The target is a 4-oxalocrotonate tautomerase-like domain-containing protein from Gammaproteobacteria, and the binder is a 117-residue nanobody.

Target sequence, possibly a single domain: MPVIKIQHSGEPLANDTCSALQQQVTGLIHRVLGKAVPVTAVLISSQPNRQWSVGGDAITHHQSVLMEIYITSGTNSEDEKRLMISEAHSLLEARLGPLVEASYVVIQELAPTDWGYAGVTQEERRRRKAQT

Starting nanobody: QVQLQESGGGLVQPGGSLRLSCAASGFTSSILVMRWYRQAPGEEREFVAFIFVEYPYTNYADSVKGRFTISRDNGKNTLYLQMNSLKPEDTAVYFCVADTLRGLDSWGQGTQVTVSS

The nanobody sits against a mostly helical surface. CDR1 meets the target's Q23, L28 and R31. CDR2 lays aromatic side chains along the same helix and onto the target's loop residues V37 and P38, while CDR3 forms salt bridges with the target's E87 and R95.

All structures and binding changes here are computed, and none has been confirmed by measurement. Residues are numbered sequentially along each chain, with no antibody numbering scheme. Each variant mutates the best nanobody so far, called the parent.

## Variant 1: E54→D

If E54→D were the only difference from the parent, would binding stay the same?

Prediction: No, it would increase. This CDR2 residue keeps its salt bridge with target R31 and its backbone hydrogen bond to target H30. Packing against R31 goes, as does a backbone hydrogen bond from binder G103 to target R95. The shorter aspartate may hold the charge in place with less flexibility. This becomes the parent.

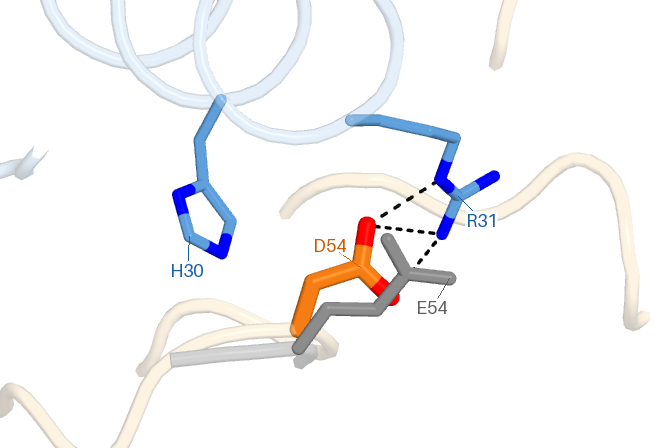
E54→D beside target H30 and R31, with the old side chain gray, the new one orange and target residues blue. Dashes in these pictures mark polar contacts in a single prediction; the discussion ignores those that don't recur across predictions.

## Variant 2: L101→I

Does the L101→I variant bind the target more tightly than the parent?

Prediction: No, binding is essentially unchanged. In CDR3, leucine only grazes target L28, R31 and E87, whereas isoleucine packs against them. Binder L32 gains contact with target G27, but binder R102 stops packing against target S90. The changes may cancel, and the parent stays.

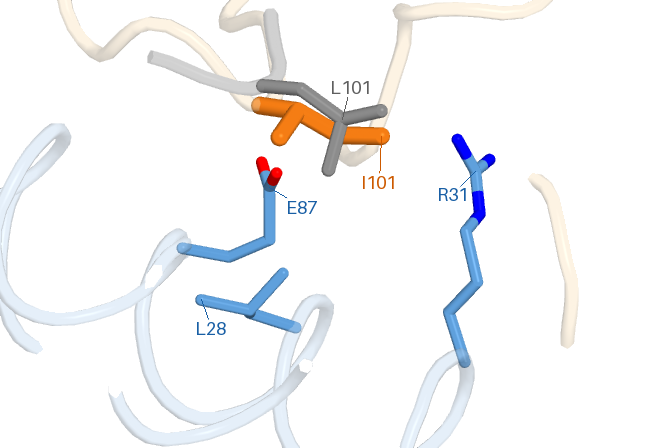
L101→I with target L28, R31 and E87.

## Variant 3: R102→S

Would R102→S be a step backward for this binder?

Prediction: No, more like standing still. The CDR3 arginine forms a salt bridge with target E87 and a hydrogen bond to target S90, packing against both. Serine merely brushes the target, so those contacts seem to add little net benefit. The parent keeps arginine.

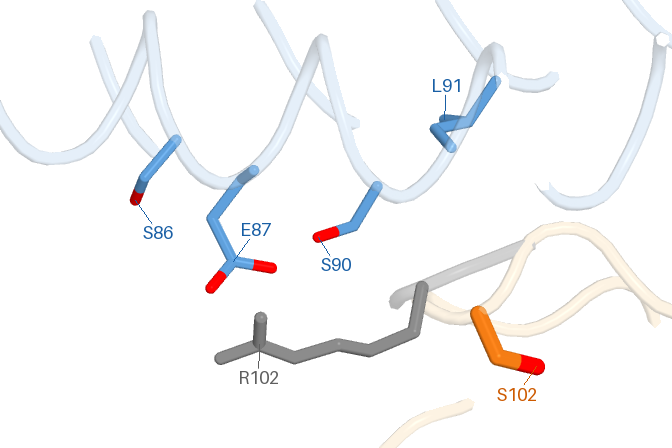
R102→S with target S86, E87, S90 and L91.

## Variant 4: Y55→R/T100→S

Would Y55→R/T100→S be a gain or a loss for binding?

Prediction: A large loss. In the parent, CDR2's Y55 rests on target H30, V37 and P38, while CDR3's T100 hardly reaches target Q24. The variant has no reliable pose and is dropped. Putting a charge on a largely nonpolar patch is a plausible cause, though the paired mutations leave that open.

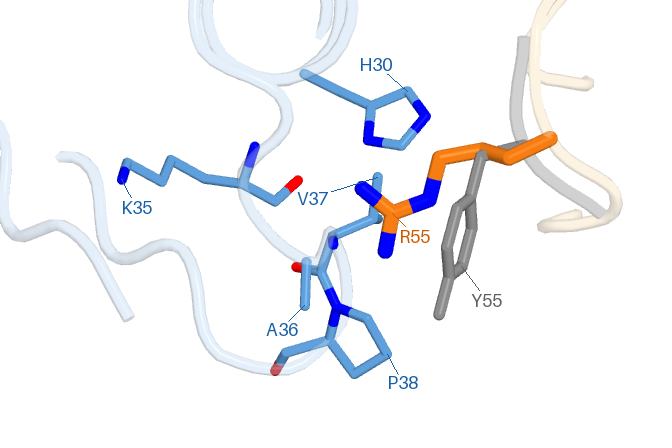
Y55→R laid onto the parent's pose, with target H30, K35, A36, V37 and P38.

## Variant 5: D54→T

Were the binder to carry D54→T, how would it fare against the parent?

Prediction: Likely far worse. Threonine cannot replace the aspartate's salt bridge with target R31, and no dependable pose emerges. Since both glutamate and aspartate support the complex, negative charge appears to matter here. Aspartate stays.

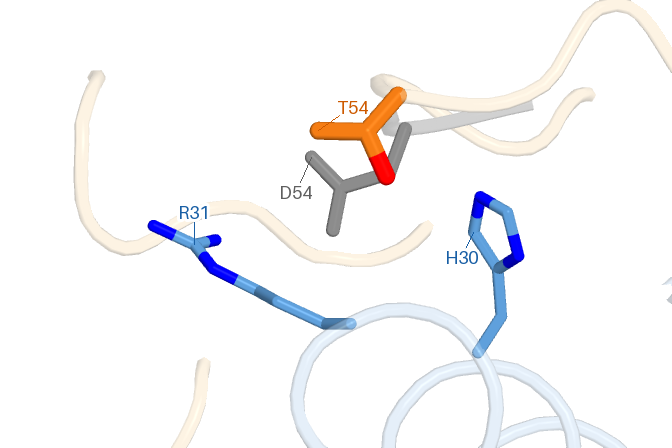
D54→T with target H30 and R31.

## Variant 6: R35→Y/F50→M

If R35→Y/F50→M were the only change, would binding hold steady?

Prediction: No, it would fall sharply. Binder R35, in CDR1, packs against target A20 and hydrogen-bonds to target Q23, though it lies near the like-charged target R95. CDR2's F50 also leans on Q23. With both replaced, the pose becomes uncertain, and either mutation could be responsible. Neither is kept.

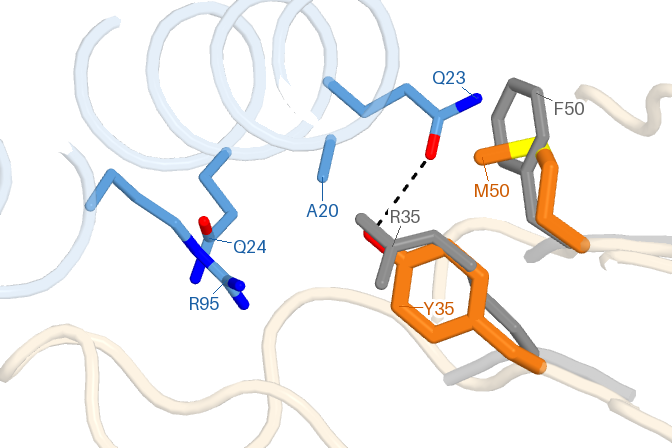
R35→Y/F50→M with target A20, Q23, Q24 and R95.

## Variant 7: S29→F/T58→S

Does the S29→F/T58→S variant bind more tightly than the parent?

Prediction: Yes, it binds more tightly. Position 29 in CDR1 keeps its backbone hydrogen bond to target R31, and position 58 in CDR2 has no lasting target contact before or after. Binder framework residue Y37 gains a hydrogen bond to target D16, but the contacts do not reveal which mutation helps, or how. Both carry forward.

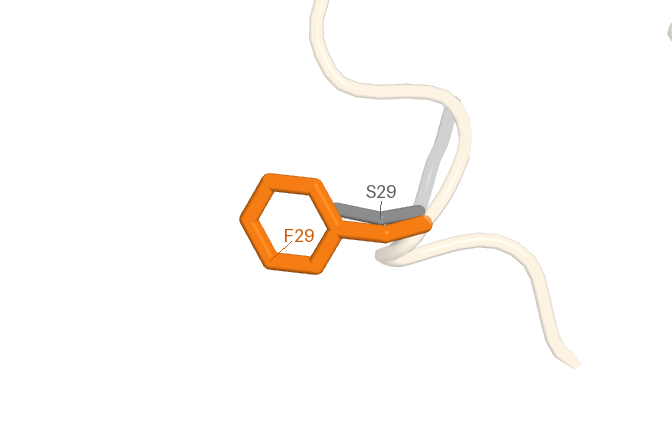
S29→F, with no target residue close enough to be drawn.

## Variant 8: F52→T

Would F52→T set this binder back?

Prediction: Yes, binding worsens greatly. The CDR2 phenylalanine covers target Q23, T26, G27 and V37, while threonine only skims V37. Backbone hydrogen bonds from binder D54 to target H30 and from binder T100 to target Q24 disappear, despite some new packing nearby. A broad ring probably suits the space left by the target's glycine. F52 stays.

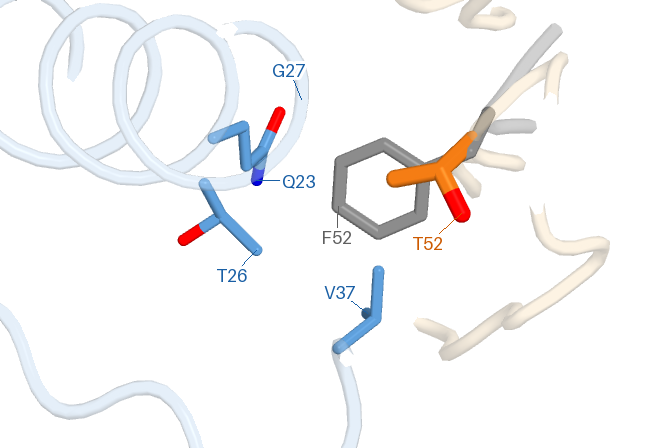
F52→T with target Q23, T26, G27 and V37.

## Variant 9: L32→E/F50→L

Would L32→E/F50→L be a gain or a loss?

Prediction: A large loss. CDR1's L32 normally packs against target L28 and R31, and binder F50 against target Q23. The variant cannot be placed with confidence and is discarded. Burying a carboxylate against leucine could be costly, but losing the ring at 50 may matter too.

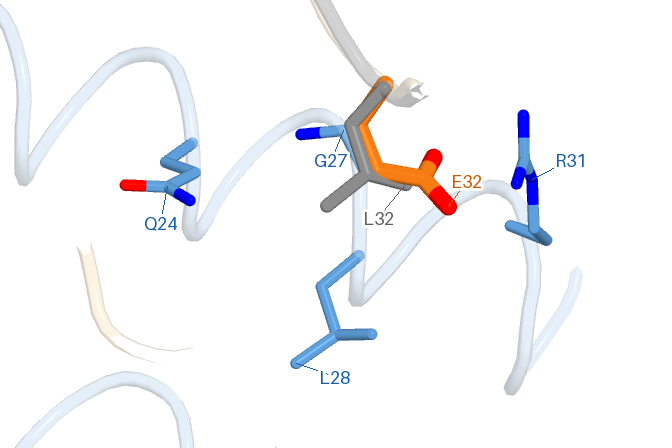
L32→E laid onto the parent's pose, with target Q24, G27, L28 and R31.

## Variant 10: L101→I

Were the current parent to carry L101→I, how would it fare?

Prediction: Likely on par. Isoleucine again turns leucine's light touch on target L28, R31 and E87 into closer packing, which evidently need not improve predicted binding. Leucine remains.

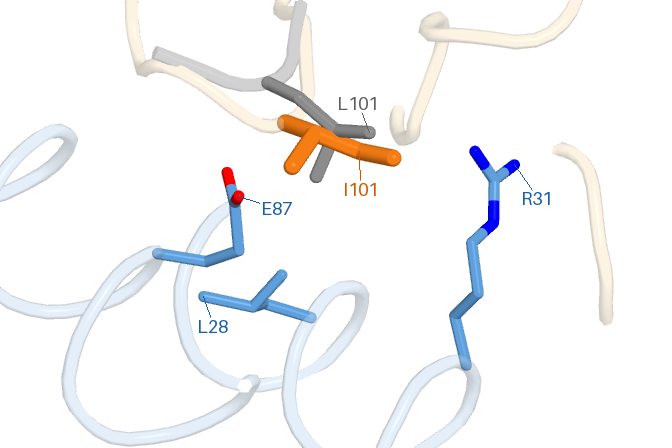
L101→I with target L28, R31 and E87.

## Variant 11: Y55→S/L104→N

If Y55→S/L104→N were the only difference, would binding stay the same?

Prediction: No, it would decrease. Serine at 55 loses target P38 and scarcely reaches target H30 and V37. In CDR3, asparagine gives up leucine's packing on target A94. Binder Y57 gains contact with target V37, and binder G103 regains its hydrogen bond to target R95, but these apparently cannot offset the lost nonpolar surface. The pair is dropped, with neither singled out.

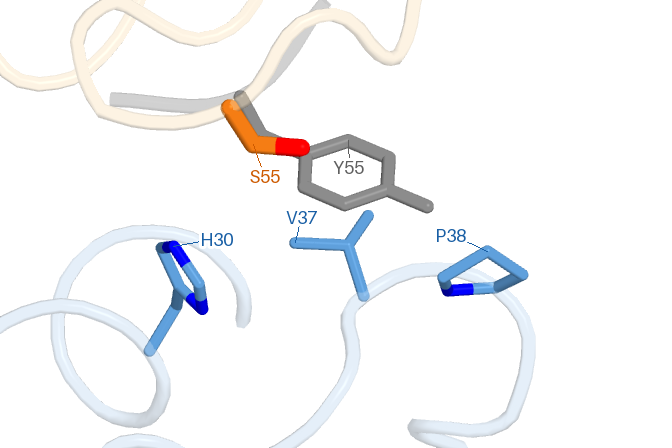
Y55→S with target H30, V37 and P38.

## Variant 12: R35→F

Does the R35→F variant bind more tightly than the parent?

Prediction: No, binding is much weaker. Phenylalanine removes a positive charge from near target R95, which might seem helpful. It also replaces the flexible chain lying against target A20 with a rigid ring that cannot donate hydrogen bonds, and no convincing pose results. The site may need arginine's reach and polarity, so R35 stays.

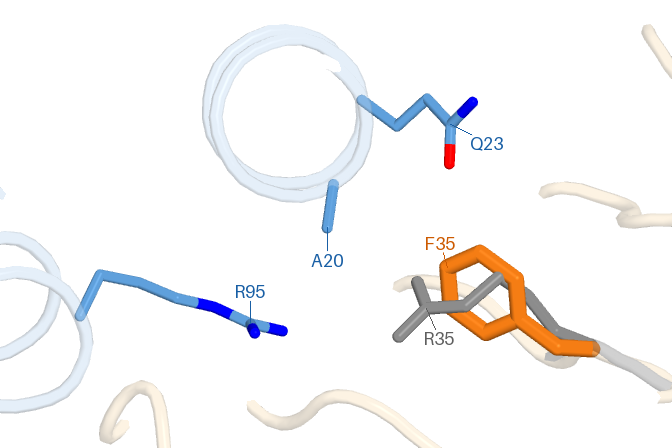
R35→F laid onto the parent's pose, with target A20, Q23 and R95.

## Variant 13: I31→E/R102→A

Would I31→E/R102→A be a step backward?

Prediction: Yes, binding worsens. Binder position 31, in CDR1, keeps its backbone hydrogen bond to target R31, but the glutamate forms no salt bridge. Alanine at 102 loses the salt bridge with target E87. Serine was tolerated at 102, which casts suspicion on the glutamate without isolating it. The parent is unchanged.

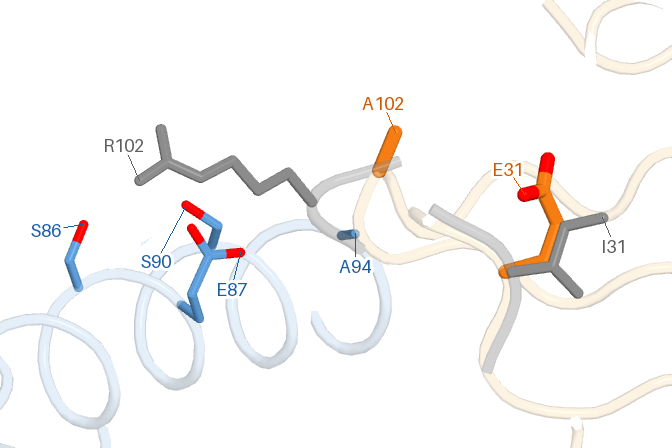
I31→E/R102→A with target S86, E87, S90 and A94.

## Variant 14: F29→G/R35→Y

Would F29→G/R35→Y be a gain or a loss?

Prediction: A large loss. The parent's F29 makes a backbone hydrogen bond to target R31, and its R35 lies against target A20. The variant has no trustworthy pose and is set aside. That fits the other aromatic replacements at 35, although glycine could also loosen CDR1.

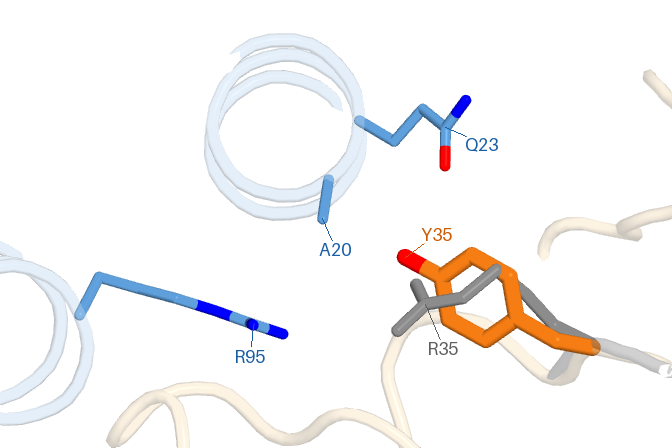
R35→Y laid onto the parent's pose, with target A20, Q23 and R95.

## Variant 15: F52→L

Were the binder to carry F52→L, how would it fare?

Prediction: Likely worse than the parent. Leucine still packs against target V37 but loses target Q23, T26 and G27, along with the same backbone hydrogen bonds that threonine lost. The milder setback suggests that nonpolar bulk helps, while the ring's full breadth helps more. Phenylalanine remains.

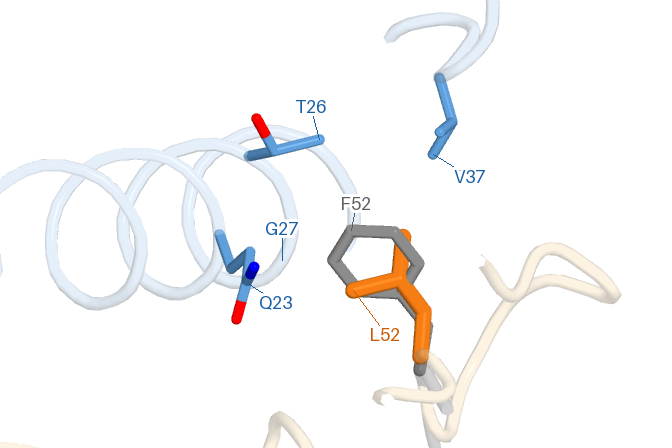
F52→L with target Q23, T26, G27 and V37.

## Variant 16: D99→L

If D99→L were the only change, would binding hold steady?

Prediction: No, it would increase greatly. This CDR3 position gives up a salt bridge with target R95, keeps its packing on target Q24 and adds target A20. Binder R35 is no longer close to R95 and forms a salt bridge with target D16, while binder L32 gains packing on target Q24 and G27. Aspartate may have been costly to shield from water here, whereas leucine can settle against the helix. This becomes the parent.

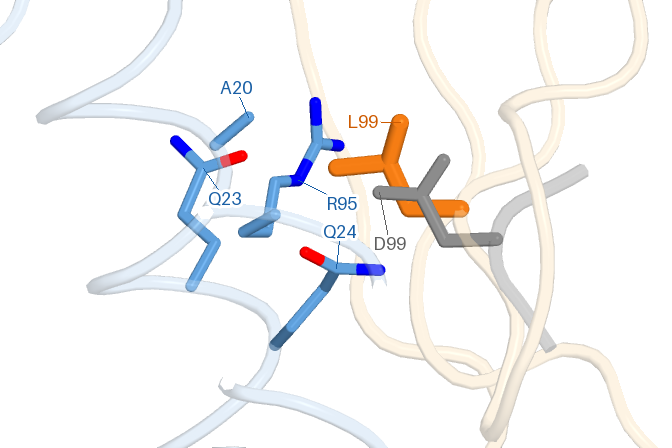
D99→L with target A20, Q23, Q24 and R95.

## Variant 17: L99→I

Does the L99→I variant bind more tightly than the parent?

Prediction: No, binding is weaker. Both side chains pack against target A20 and Q24, so the contacts do not explain the difference. Isoleucine's branch near the backbone may fit less comfortably. Leucine stays.

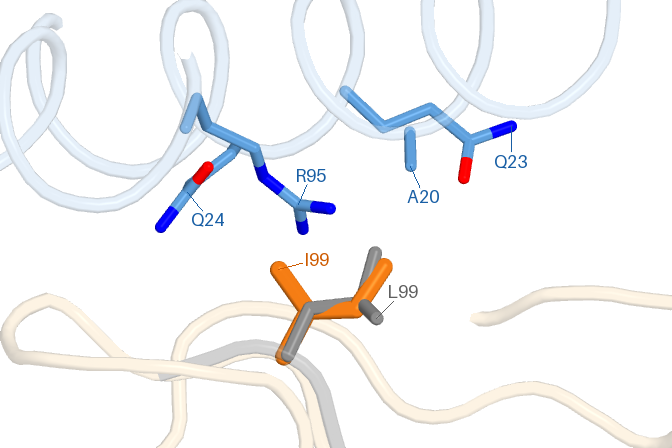
L99→I with target A20, Q23, Q24 and R95.

## Variant 18: T100→S

Would T100→S set this binder back?

Prediction: No, it is closer to standing still. Serine preserves the backbone hydrogen bond to target Q24, though binder L32 loses contact with target G27. This tolerance hints that Y55→R drove the loss in variant 4, albeit on a different parent. Threonine is retained.

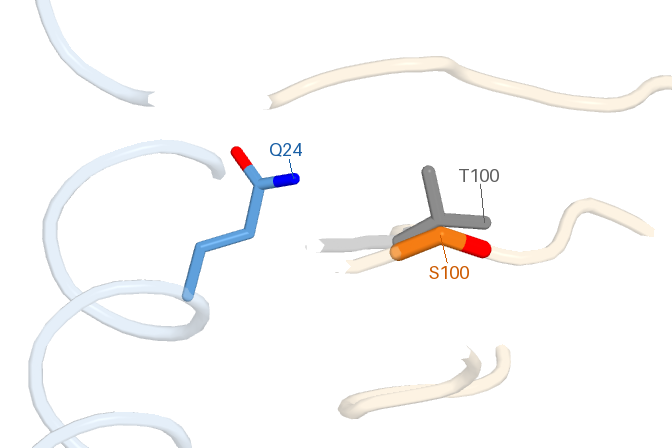
T100→S with target Q24.

## What this target wants

The best design is variant 16, carrying S29→F/E54→D/T58→S/D99→L. It has a confidently modelled interface and is predicted to bind far better than the start.

Final nanobody: QVQLQESGGGLVQPGGSLRLSCAASGFTFSILVMRWYRQAPGEEREFVAFIFVDYPYSNYADSVKGRFTISRDNGKNTLYLQMNSLKPEDTAVYFCVALTLRGLDSWGQGTQVTVSS

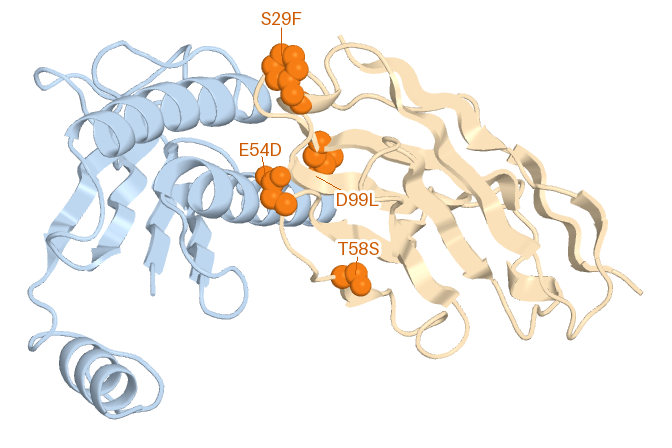
The final complex, with the target pale blue, the binder pale orange and side chains that differ from the start as orange spheres.

The predictions favor close packing along the target helix from A20 to R31. That means leucine at binder position 99, in preference to aspartate or isoleucine, and phenylalanine at 52, in preference to smaller side chains. Binder L32, F50 and Y55 also look worth keeping, although they were changed only in pairs.

Charge is favored at particular sites: an acid at binder 54, preferably aspartate, facing target R31, and arginine at binder 35, which reaches target D16, S19 and Q23 in the final model. Binder positions 100 to 102 tolerate the single substitutions tried, while F29 and S58 are supported only together.

The predictions argue against an aromatic ring at binder 35, removing the charge at 54 or shrinking 52. They also caution against keeping a salt bridge for its own sake: the one at binder 102 appears dispensable, and the largest predicted gain comes with trading the one at 99 for nonpolar packing.